The target was the HTH araC/xylS-type domain-containing protein from Eubacteriales.

Target sequence: MENVLLLRDNASGRKYSDILLKAKSYITENYMQEDMSLNRLASHVNMSPSYFSSVFSQESGMTFVEYLTEVRMDKAKELLMCSNQKTSEIGYQVGYKDSHYFNYIFKKTQKCSPKEYRLRGKKVPEINLLQKISNI

Starting nanobody (VHH) sequence: QVQLQESGGGLVQAGGSLRLSCAASGSIISIQLMGWYRQAPGKQRELVAHSDDDGDAKYADSVKGRFTISRDNAKNTVYLQMNSLKPEDTAVYYCNAIAQLALQPPLRYWGQGTQVTVSS

Predicted structure:
């Protein structure tokens, strides 16, 4: 009775964990494509979009759209710090054709504009200042 | 699908005022950006104003101080109050929204456009 339900839950958990890993790998390889979609990802893991969405949310604790946004923002922050590219070019590289939307979603998630983020990062953060002092 | 329905365009004398409205309908989870672009004959379509879902507004320099954007999030509607209109404001004004439907990433949607003509 309870053992049968527990066995099902464990088997489902391993299946869903494998699906999550496959999905995250696909997102890591394709996040920059503007047309990255739930439908493409669900097809990649051979599931319907609604079923996949439920599994992804259950196993990762966030929706596909939230996870995709996080991946794109992490890459955008890297490009802001490691290059002098225009913020519109960075938005395009991480999957946002619309620069106004890129500015919106970056500010919404990071609590500052892309421009402000770059300027803040080019100041000497406390950790970077400590590294600079120790190298003297 | 998202439909954007515009109203309030027309003919007005220079110095006059118009109020545009645009209502979004469809199976919408959220509207993240909503606003107005315009296109004059022979020119590129340009941003006039947009408002995000927190009420932050951005304006083209050519309209600052004369135009005011506002949103009614309960009605999925954006308004553009256009004061002190000039002949150079003559254009087709397009409602624009970036909206999330269902489980998909947000997409951009356009209205059909409404003509604003400012006579001298």
């Amino acid at each position: 009775m309870e053992n049968v339900l527990l066995l099902r839950d464990n088997a489902s958990g391993r299946k869903y964990s494998d699906i999550l890993l496959k999905a995250k790998s696909y997102i890591t390889e394709n996040y920059m494509q503007e047309d990255m979609s739930l439908n493409r990802l669900a097809s990649h893991v051979n599931m319907s979009p609604s079923y996949f969405s439920s599994v992804f949310s259950q196993e990762s604790g966030m929706t596909f759209v939230e996870y995709l946004t996080e991946v794109r923002m992490d890459k955008a922050k890297e490009l802001l710090m490691c290059s002098n590219q225009k913020t519109s070019e960075i938005g395009y590289q991480v999957g946002y054709k619309d620069s106004h939307y890129f500015n919106y979603i970056f500010k919404k998630t990071q609590k500052c504009s892309p421009k402000e983020y770059r300027l803040r990062g080019k100041k000497v953060p406390e950790i970077n200042l400590l590294q600079k002092i120790s190298n003297i | 699908q998202v439909q954007l329905q515009e109203s309030g365009g027309g003919l007005v004398q220079a110095g006059g005022s118009l109020r545009l409205s645009c209502a979004a309908s469809g199976s919408i989870i959220s509207i993240q950006l909503m606003g107005w672009y315009r296109q004059a004959p022979g020119k590129q379509r340009e941003l006039v104003a947009h408002s995000d879902d927190d009420g932050d507004a951005k304006y083209a320099d050519s309209v600052k101080g004369r135009f005011t954007i506002s949103r009614d999030n309960a009605k999925n509607t954006v308004y553009l109050q256009m004061n002190s209109l000039k002949p150079e404001d003559t254009a087709v004004y397009y409602c624009n929204a970036i909206a999330q439907l269902a489980l998909q990433p947000p997409l951009r949607y356009w209205g059909q456009g409404t003509q604003v003509t400012v006579s001298s």

Every structure and every binding outcome described here was computed; none was measured in an assay. Residues are numbered sequentially along each chain.

Design 1: Q32F

The first mutation, Q32F, fell in CDR1 of the starting nanobody. Q32 hydrogen-bonded to the target's Y101 and lay against both Y101 and Y104, two aromatic residues on a target helix.

Computed against the starting design, Q32F was strongly negative for binding. The model gave no dependable placement for F32, so its contacts could not be read. One possible reason is that a bulky, rigid ring was harder to accommodate here than the slimmer, flexible glutamine. The starting design was kept.

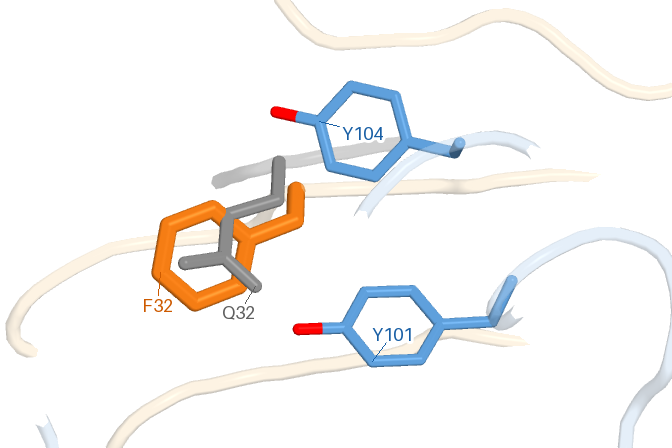
Close-up of Q32F near target residues Y101 and Y104, with the old side chain in gray, the new one in orange and the target's residues in blue. Here and below, any dashes link polar atoms that lie close in one sampled model; a bond that most other predictions lack is treated as absent in the text.

Design 2: Q104E

Q104E changed a residue in CDR3 of the starting design. Q104 made a hydrogen bond to the target's N39, close to the start of a target helix. The mutation kept the side chain's size almost unchanged but gave it a negative charge.

The predicted outcome was a large gain of affinity. E104 was modelled against S37 and L38 of the target, with hydrogen bonds from its side chain to the backbone of L38 and N39 and a further one to the N39 side chain. Elsewhere, the binder's K58 came to rest on H100, while R108 kept its salt bridge to D98 but no longer packed against it. The likely reason for the gain is that a charged carboxylate forms strong hydrogen bonds, and this part of the target offered several partners. Q104E was carried forward.

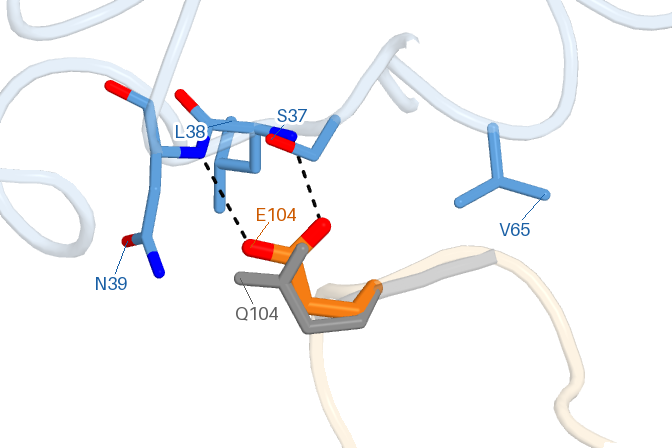
Close-up of Q104E with target residues S37, L38, N39 and V65.

Design 3: K58E

K58E reversed a charge in CDR2. In the best design so far, K58 packed against the target's H100 and made no other contact.

The K58E variant showed essentially unchanged binding in the prediction. E58 kept only a marginal contact with H100, and R108 of the binder regained its packing against D98. The flat result suggests that the long side chain at position 58 contributed little, whichever charge it carried. K58 was retained.

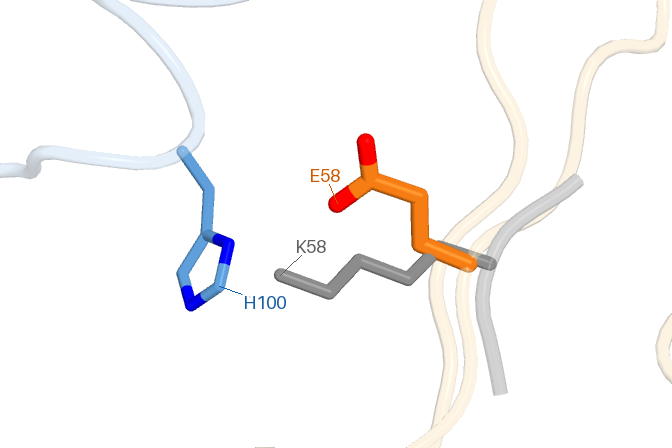
Close-up of K58E beside target residue H100.

Design 4: S30K, Q32F and D53P

Three mutations were made together. S30, in CDR1, had no steady contact with the target. Q32 bonded to Y101 and packed on Y101 and Y104, as before. D53, in CDR2, hydrogen-bonded to Y104, packed against it and formed a salt bridge with K108.

With all three introduced, the predicted verdict for binding was impairment. K30 still found no steady partner. F32 stayed against Y101 and Y104 without the hydrogen bond, and P53 touched only Y104. The binder's I98 and R108 now packed on D98, while a salt bridge between D56 and the target's K107 disappeared. Q32F, already unfavorable when modelled alone, is a natural suspect, but the combination does not separate the three effects. None was carried forward.

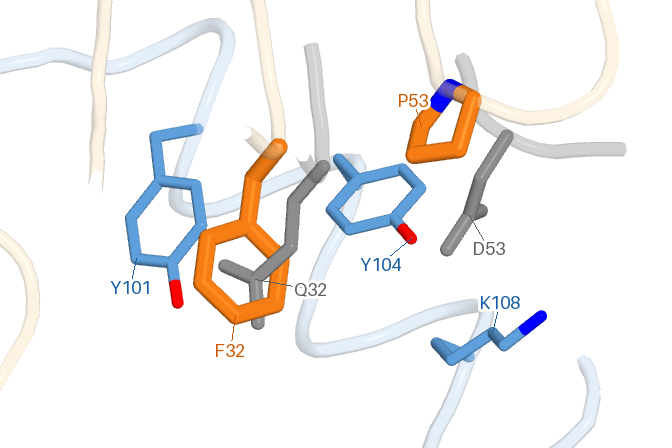
Close-up of Q32F and D53P with target residues Y101, Y104 and K108.

Design 5: D53F

D53F tested CDR2 position 53 on its own. In the best design so far, D53 still held its hydrogen bond and packing to Y104 and its salt bridge to K108.

Computed against that design, D53F was strongly negative for binding. No reliable pose was obtained for F53, so there were no new contacts to interpret. Replacing a small acid with a large aromatic ring may have created a problem of fit, though this remains a guess. D53 was kept.

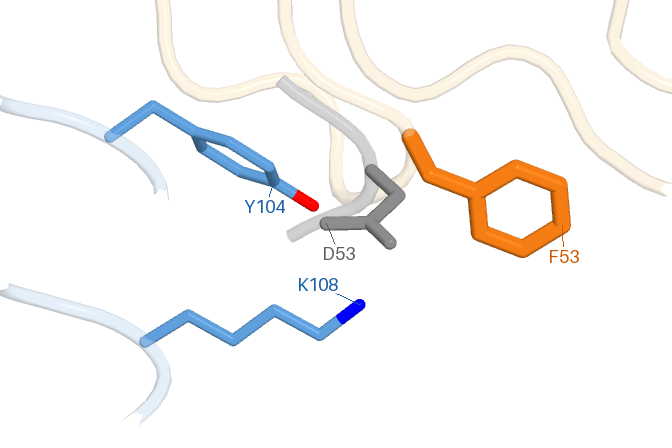
Close-up of D53F with target residues Y104 and K108.

Design 6: R108S

R108S shortened a long, positively charged side chain in CDR3. R108 had formed a salt bridge with the target's D98, which lies in a loop.

The predicted outcome was a gain of affinity. S108 made no steady contact with the target. I98 of the binder now packed on D98, but the salt bridge between D56 and K107 and the packing of K58 on H100 were both lost. These contacts do not explain the improvement. At most, they suggest that the arginine's salt bridge was worth less than it appeared. R108S joined Q104E in the best design so far.

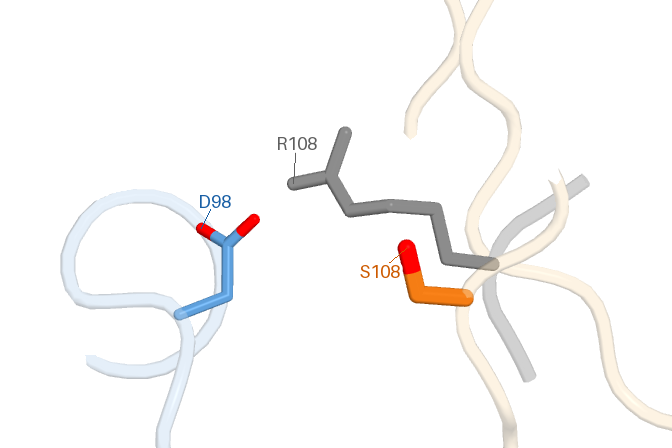
Close-up of R108S near target residue D98.

Design 7: D52Y

D52Y put a large aromatic residue in CDR2, where D52 packed against the target's Y104.

The D52Y variant showed poorer binding in the prediction. Y52 still packed on Y104, but two contacts made by its neighbors were gone: the hydrogen bond from Q32 to Y101 and the salt bridge from D54 to K108. The bulkier side chain may have disturbed the surrounding polar contacts without adding a new partner of its own. D52 was retained.

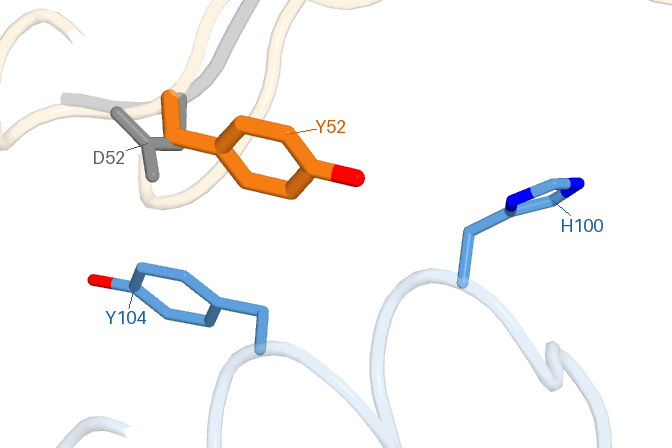
Close-up of D52Y with target residues H100 and Y104.

Design 8: I29T, D53P and A102G

Three mutations were again combined. I29 in CDR1 and A102 in CDR3 had no steady contact with the target. D53 in CDR2 hydrogen-bonded to Y104, packed on it and paired with the positive charge of K108.

With these three introduced, the predicted verdict for binding was improvement. T29 and G102 remained without steady contacts, and P53 only grazed Y104. Q32 lost its hydrogen bond to Y101 and its packing on Y104, and D54 lost its salt bridge to K108. In exchange, the framework residue Y37 hydrogen-bonded to D98 and packed on H100, and P105 in CDR3 reached L68. The gain may reflect this shift toward Y37 and P105, but it cannot be assigned to any one mutation. All three were carried forward.

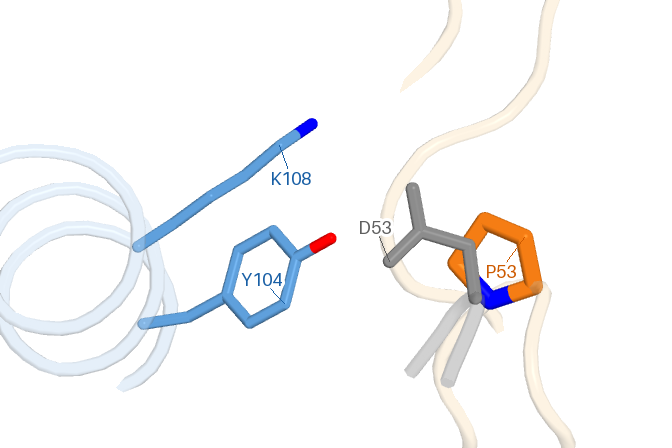
Close-up of D53P with target residues Y104 and K108.

Design 9: K58E

K58E was modelled again in the new background. Here K58 no longer had a steady contact with the target.

Computed against the best design so far, the mutation was flat for binding. E58 made only a slight approach to H100. Position 58 probably sat too far toward the edge of the interface for its charge to matter much. K58 stayed in place.

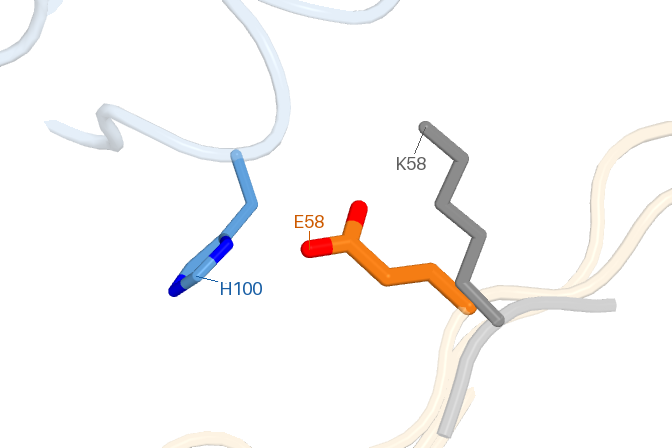
Close-up of K58E beside target residue H100.

Design 10: E104I

E104I replaced the CDR3 glutamate with a nonpolar, branched side chain. E104 packed on S37 and L38 and hydrogen-bonded through its side chain to the backbone of L38 and N39.

The predicted outcome was a large loss of affinity. I104 kept no steady contact with the target. New packing of P106 on Y101 and of L107 on E34 did not make up for this. The likely reason is simple: isoleucine's side chain cannot form hydrogen bonds. E104 was kept.

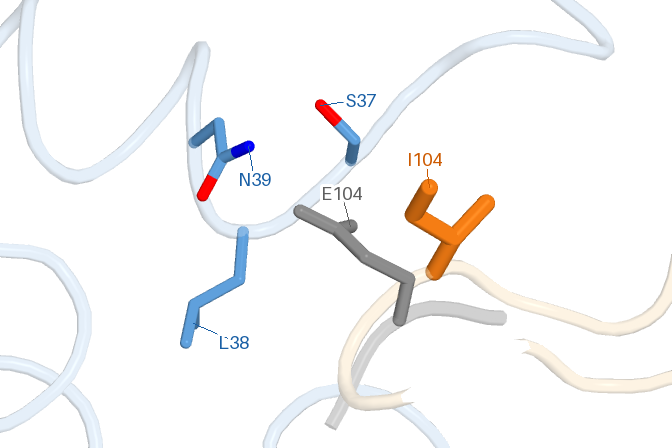
Close-up of E104I with target residues S37, L38 and N39.

Design 11: D52Y

D52Y was repeated in the current background, where D52 still packed on the target's Y104.

The variant again showed poorer binding in the prediction. Y52 packed on Y104 as the aspartate had, and P106 gained packing on Y101, but Y37 lost its hydrogen bond to D98. As before, the larger ring brought no new partner of its own and may have disturbed a contact nearby. D52 was retained.

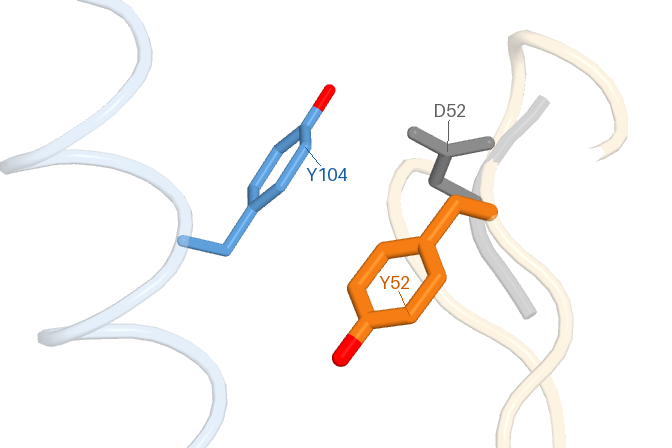
Close-up of D52Y with target residue Y104.

Design 12: E104Y

E104Y tried a large aromatic side chain in place of the same CDR3 glutamate, with its packing on S37 and L38 and its hydrogen bonds to the backbone of L38 and N39.

With E104Y introduced, the predicted verdict for binding was severe impairment. Y104 of the binder packed only on S37, and the hydrogen bonds were gone. P105 gained M36 but lost V65, and P106 packed on Y101. Tyrosine is polar at its tip, but it is bulkier than glutamate and uncharged, and it probably could not take over the same role. E104 was kept.

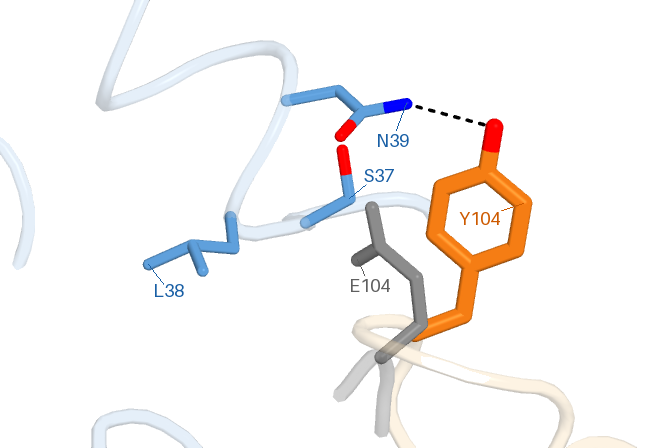
Close-up of E104Y with target residues S37, L38 and N39.

Design 13: Q32M

Q32M placed a flexible, nonpolar side chain in CDR1. In the best design so far, Q32 packed on Y101 and hydrogen-bonded to K108.

Computed against that design, Q32M was flat for binding. M32 kept the packing on Y101 but not the hydrogen bond, while P106 gained packing on Y101. The retained packing may have offset the lost bond. Q32 was left unchanged.

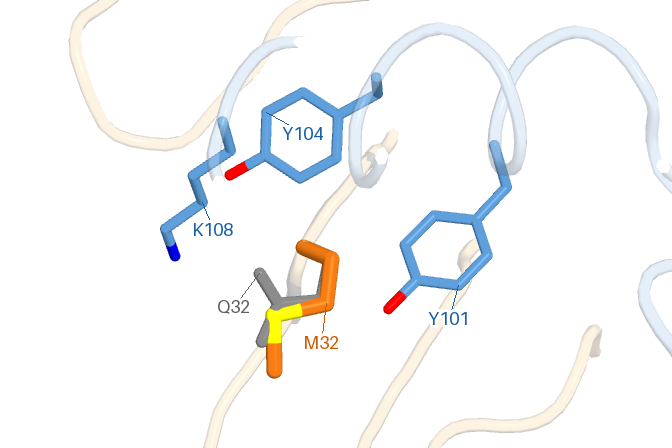
Close-up of Q32M with target residues Y101, Y104 and K108.

Design 14: D52E, L103N and P105G

This design combined one CDR2 mutation with two in CDR3. D52 packed on Y104, L103 on L38, and P105 on the target's F64, V65 and L68.

The predicted outcome was a large loss of affinity. None of the three new residues had a trustworthy placement. L103N and P105G both removed nonpolar bulk facing a largely nonpolar patch, which is a plausible cause, but the design does not show how much each mutation contributed. All three were dropped.

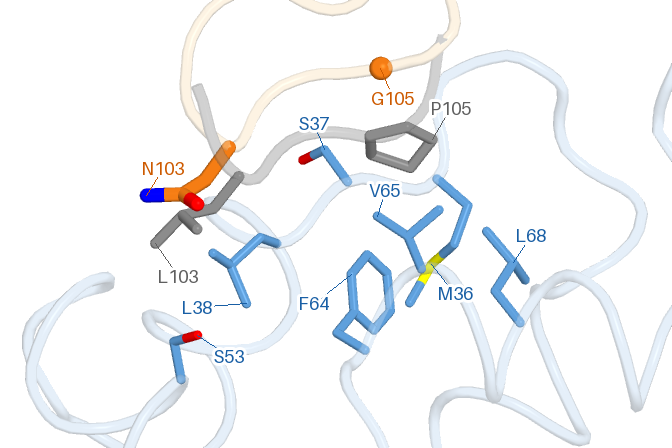
Close-up of L103N and P105G, laid onto the earlier design's pose, with target residues M36, S37, L38, S53, F64, V65 and L68.

Design 15: L33F

L33F enlarged a nonpolar residue in CDR1. L33 packed on the target's Y101 and Y104.

The L33F variant showed poorer binding in the prediction. F33 kept both tyrosines and added H100, and P53 packed on Y104, but Y37 lost its packing on H100. The larger ring may have taken the place of Y37 there, so that more contact at one position did not improve the whole. L33 was retained.

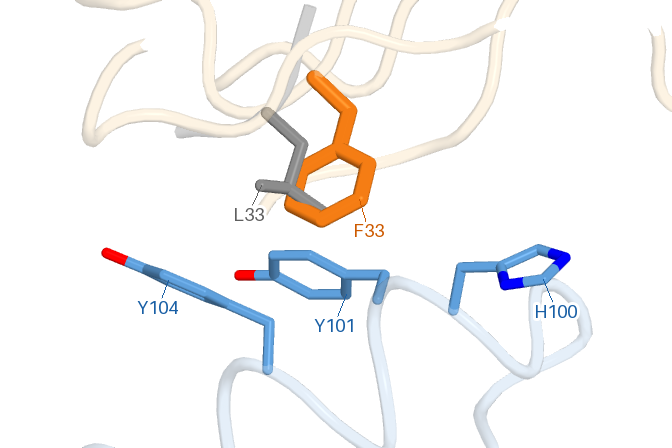
Close-up of L33F with target residues H100, Y101 and Y104.

The best design overall was therefore design 8, which carried Q104E, R108S, I29T, D53P and A102G. It was predicted to bind far better than the starting nanobody.

Final sequence: QVQLQESGGGLVQAGGSLRLSCAASGSITSIQLMGWYRQAPGKQRELVAHSDPDGDAKYADSVKGRFTISRDNAKNTVYLQMNSLKPEDTAVYYCNAIAQLGLEPPLSYWGQGTQVTVSS

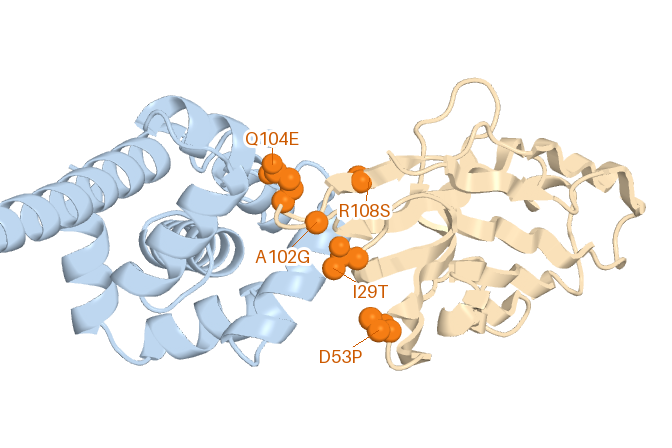
The whole final complex, with the target in pale blue, the binder in pale orange and the side chains that differ from the start as orange spheres.

What this target wants from a binder

The predictions most clearly favor an acidic side chain at CDR3 position 104, facing S37, L38 and N39 of the target. Glutamate was modelled as far better than glutamine, isoleucine or tyrosine, which points to charge and hydrogen bonding rather than bulk or greasiness.

Beside it, L103 and P105 cover L38, F64, V65 and L68. Nonpolar side chains seem to suit this patch, although the evidence against polar or smaller ones comes from a single combined design.

Around the target's H100, Y101 and Y104, the predictions favor side chains of moderate size. Leucine was preferred to phenylalanine at position 33, and aspartate to tyrosine at position 52. At position 32, glutamine and methionine were about equal, while phenylalanine was strongly unfavorable alone. Phenylalanine was also strongly unfavorable at position 53, where proline appeared in one better and one worse combination and so remains unresolved. Y37, L47 and I98 also touch this region, but they were never varied.

Charge pairs deserve caution. Serine was preferred to arginine at position 108 despite the lost salt bridge to D98, and reversing the charge at position 58 made little difference. The predictions favor protecting E104 and the nonpolar CDR3 contacts, and avoiding large aromatic additions in CDR1 and CDR2.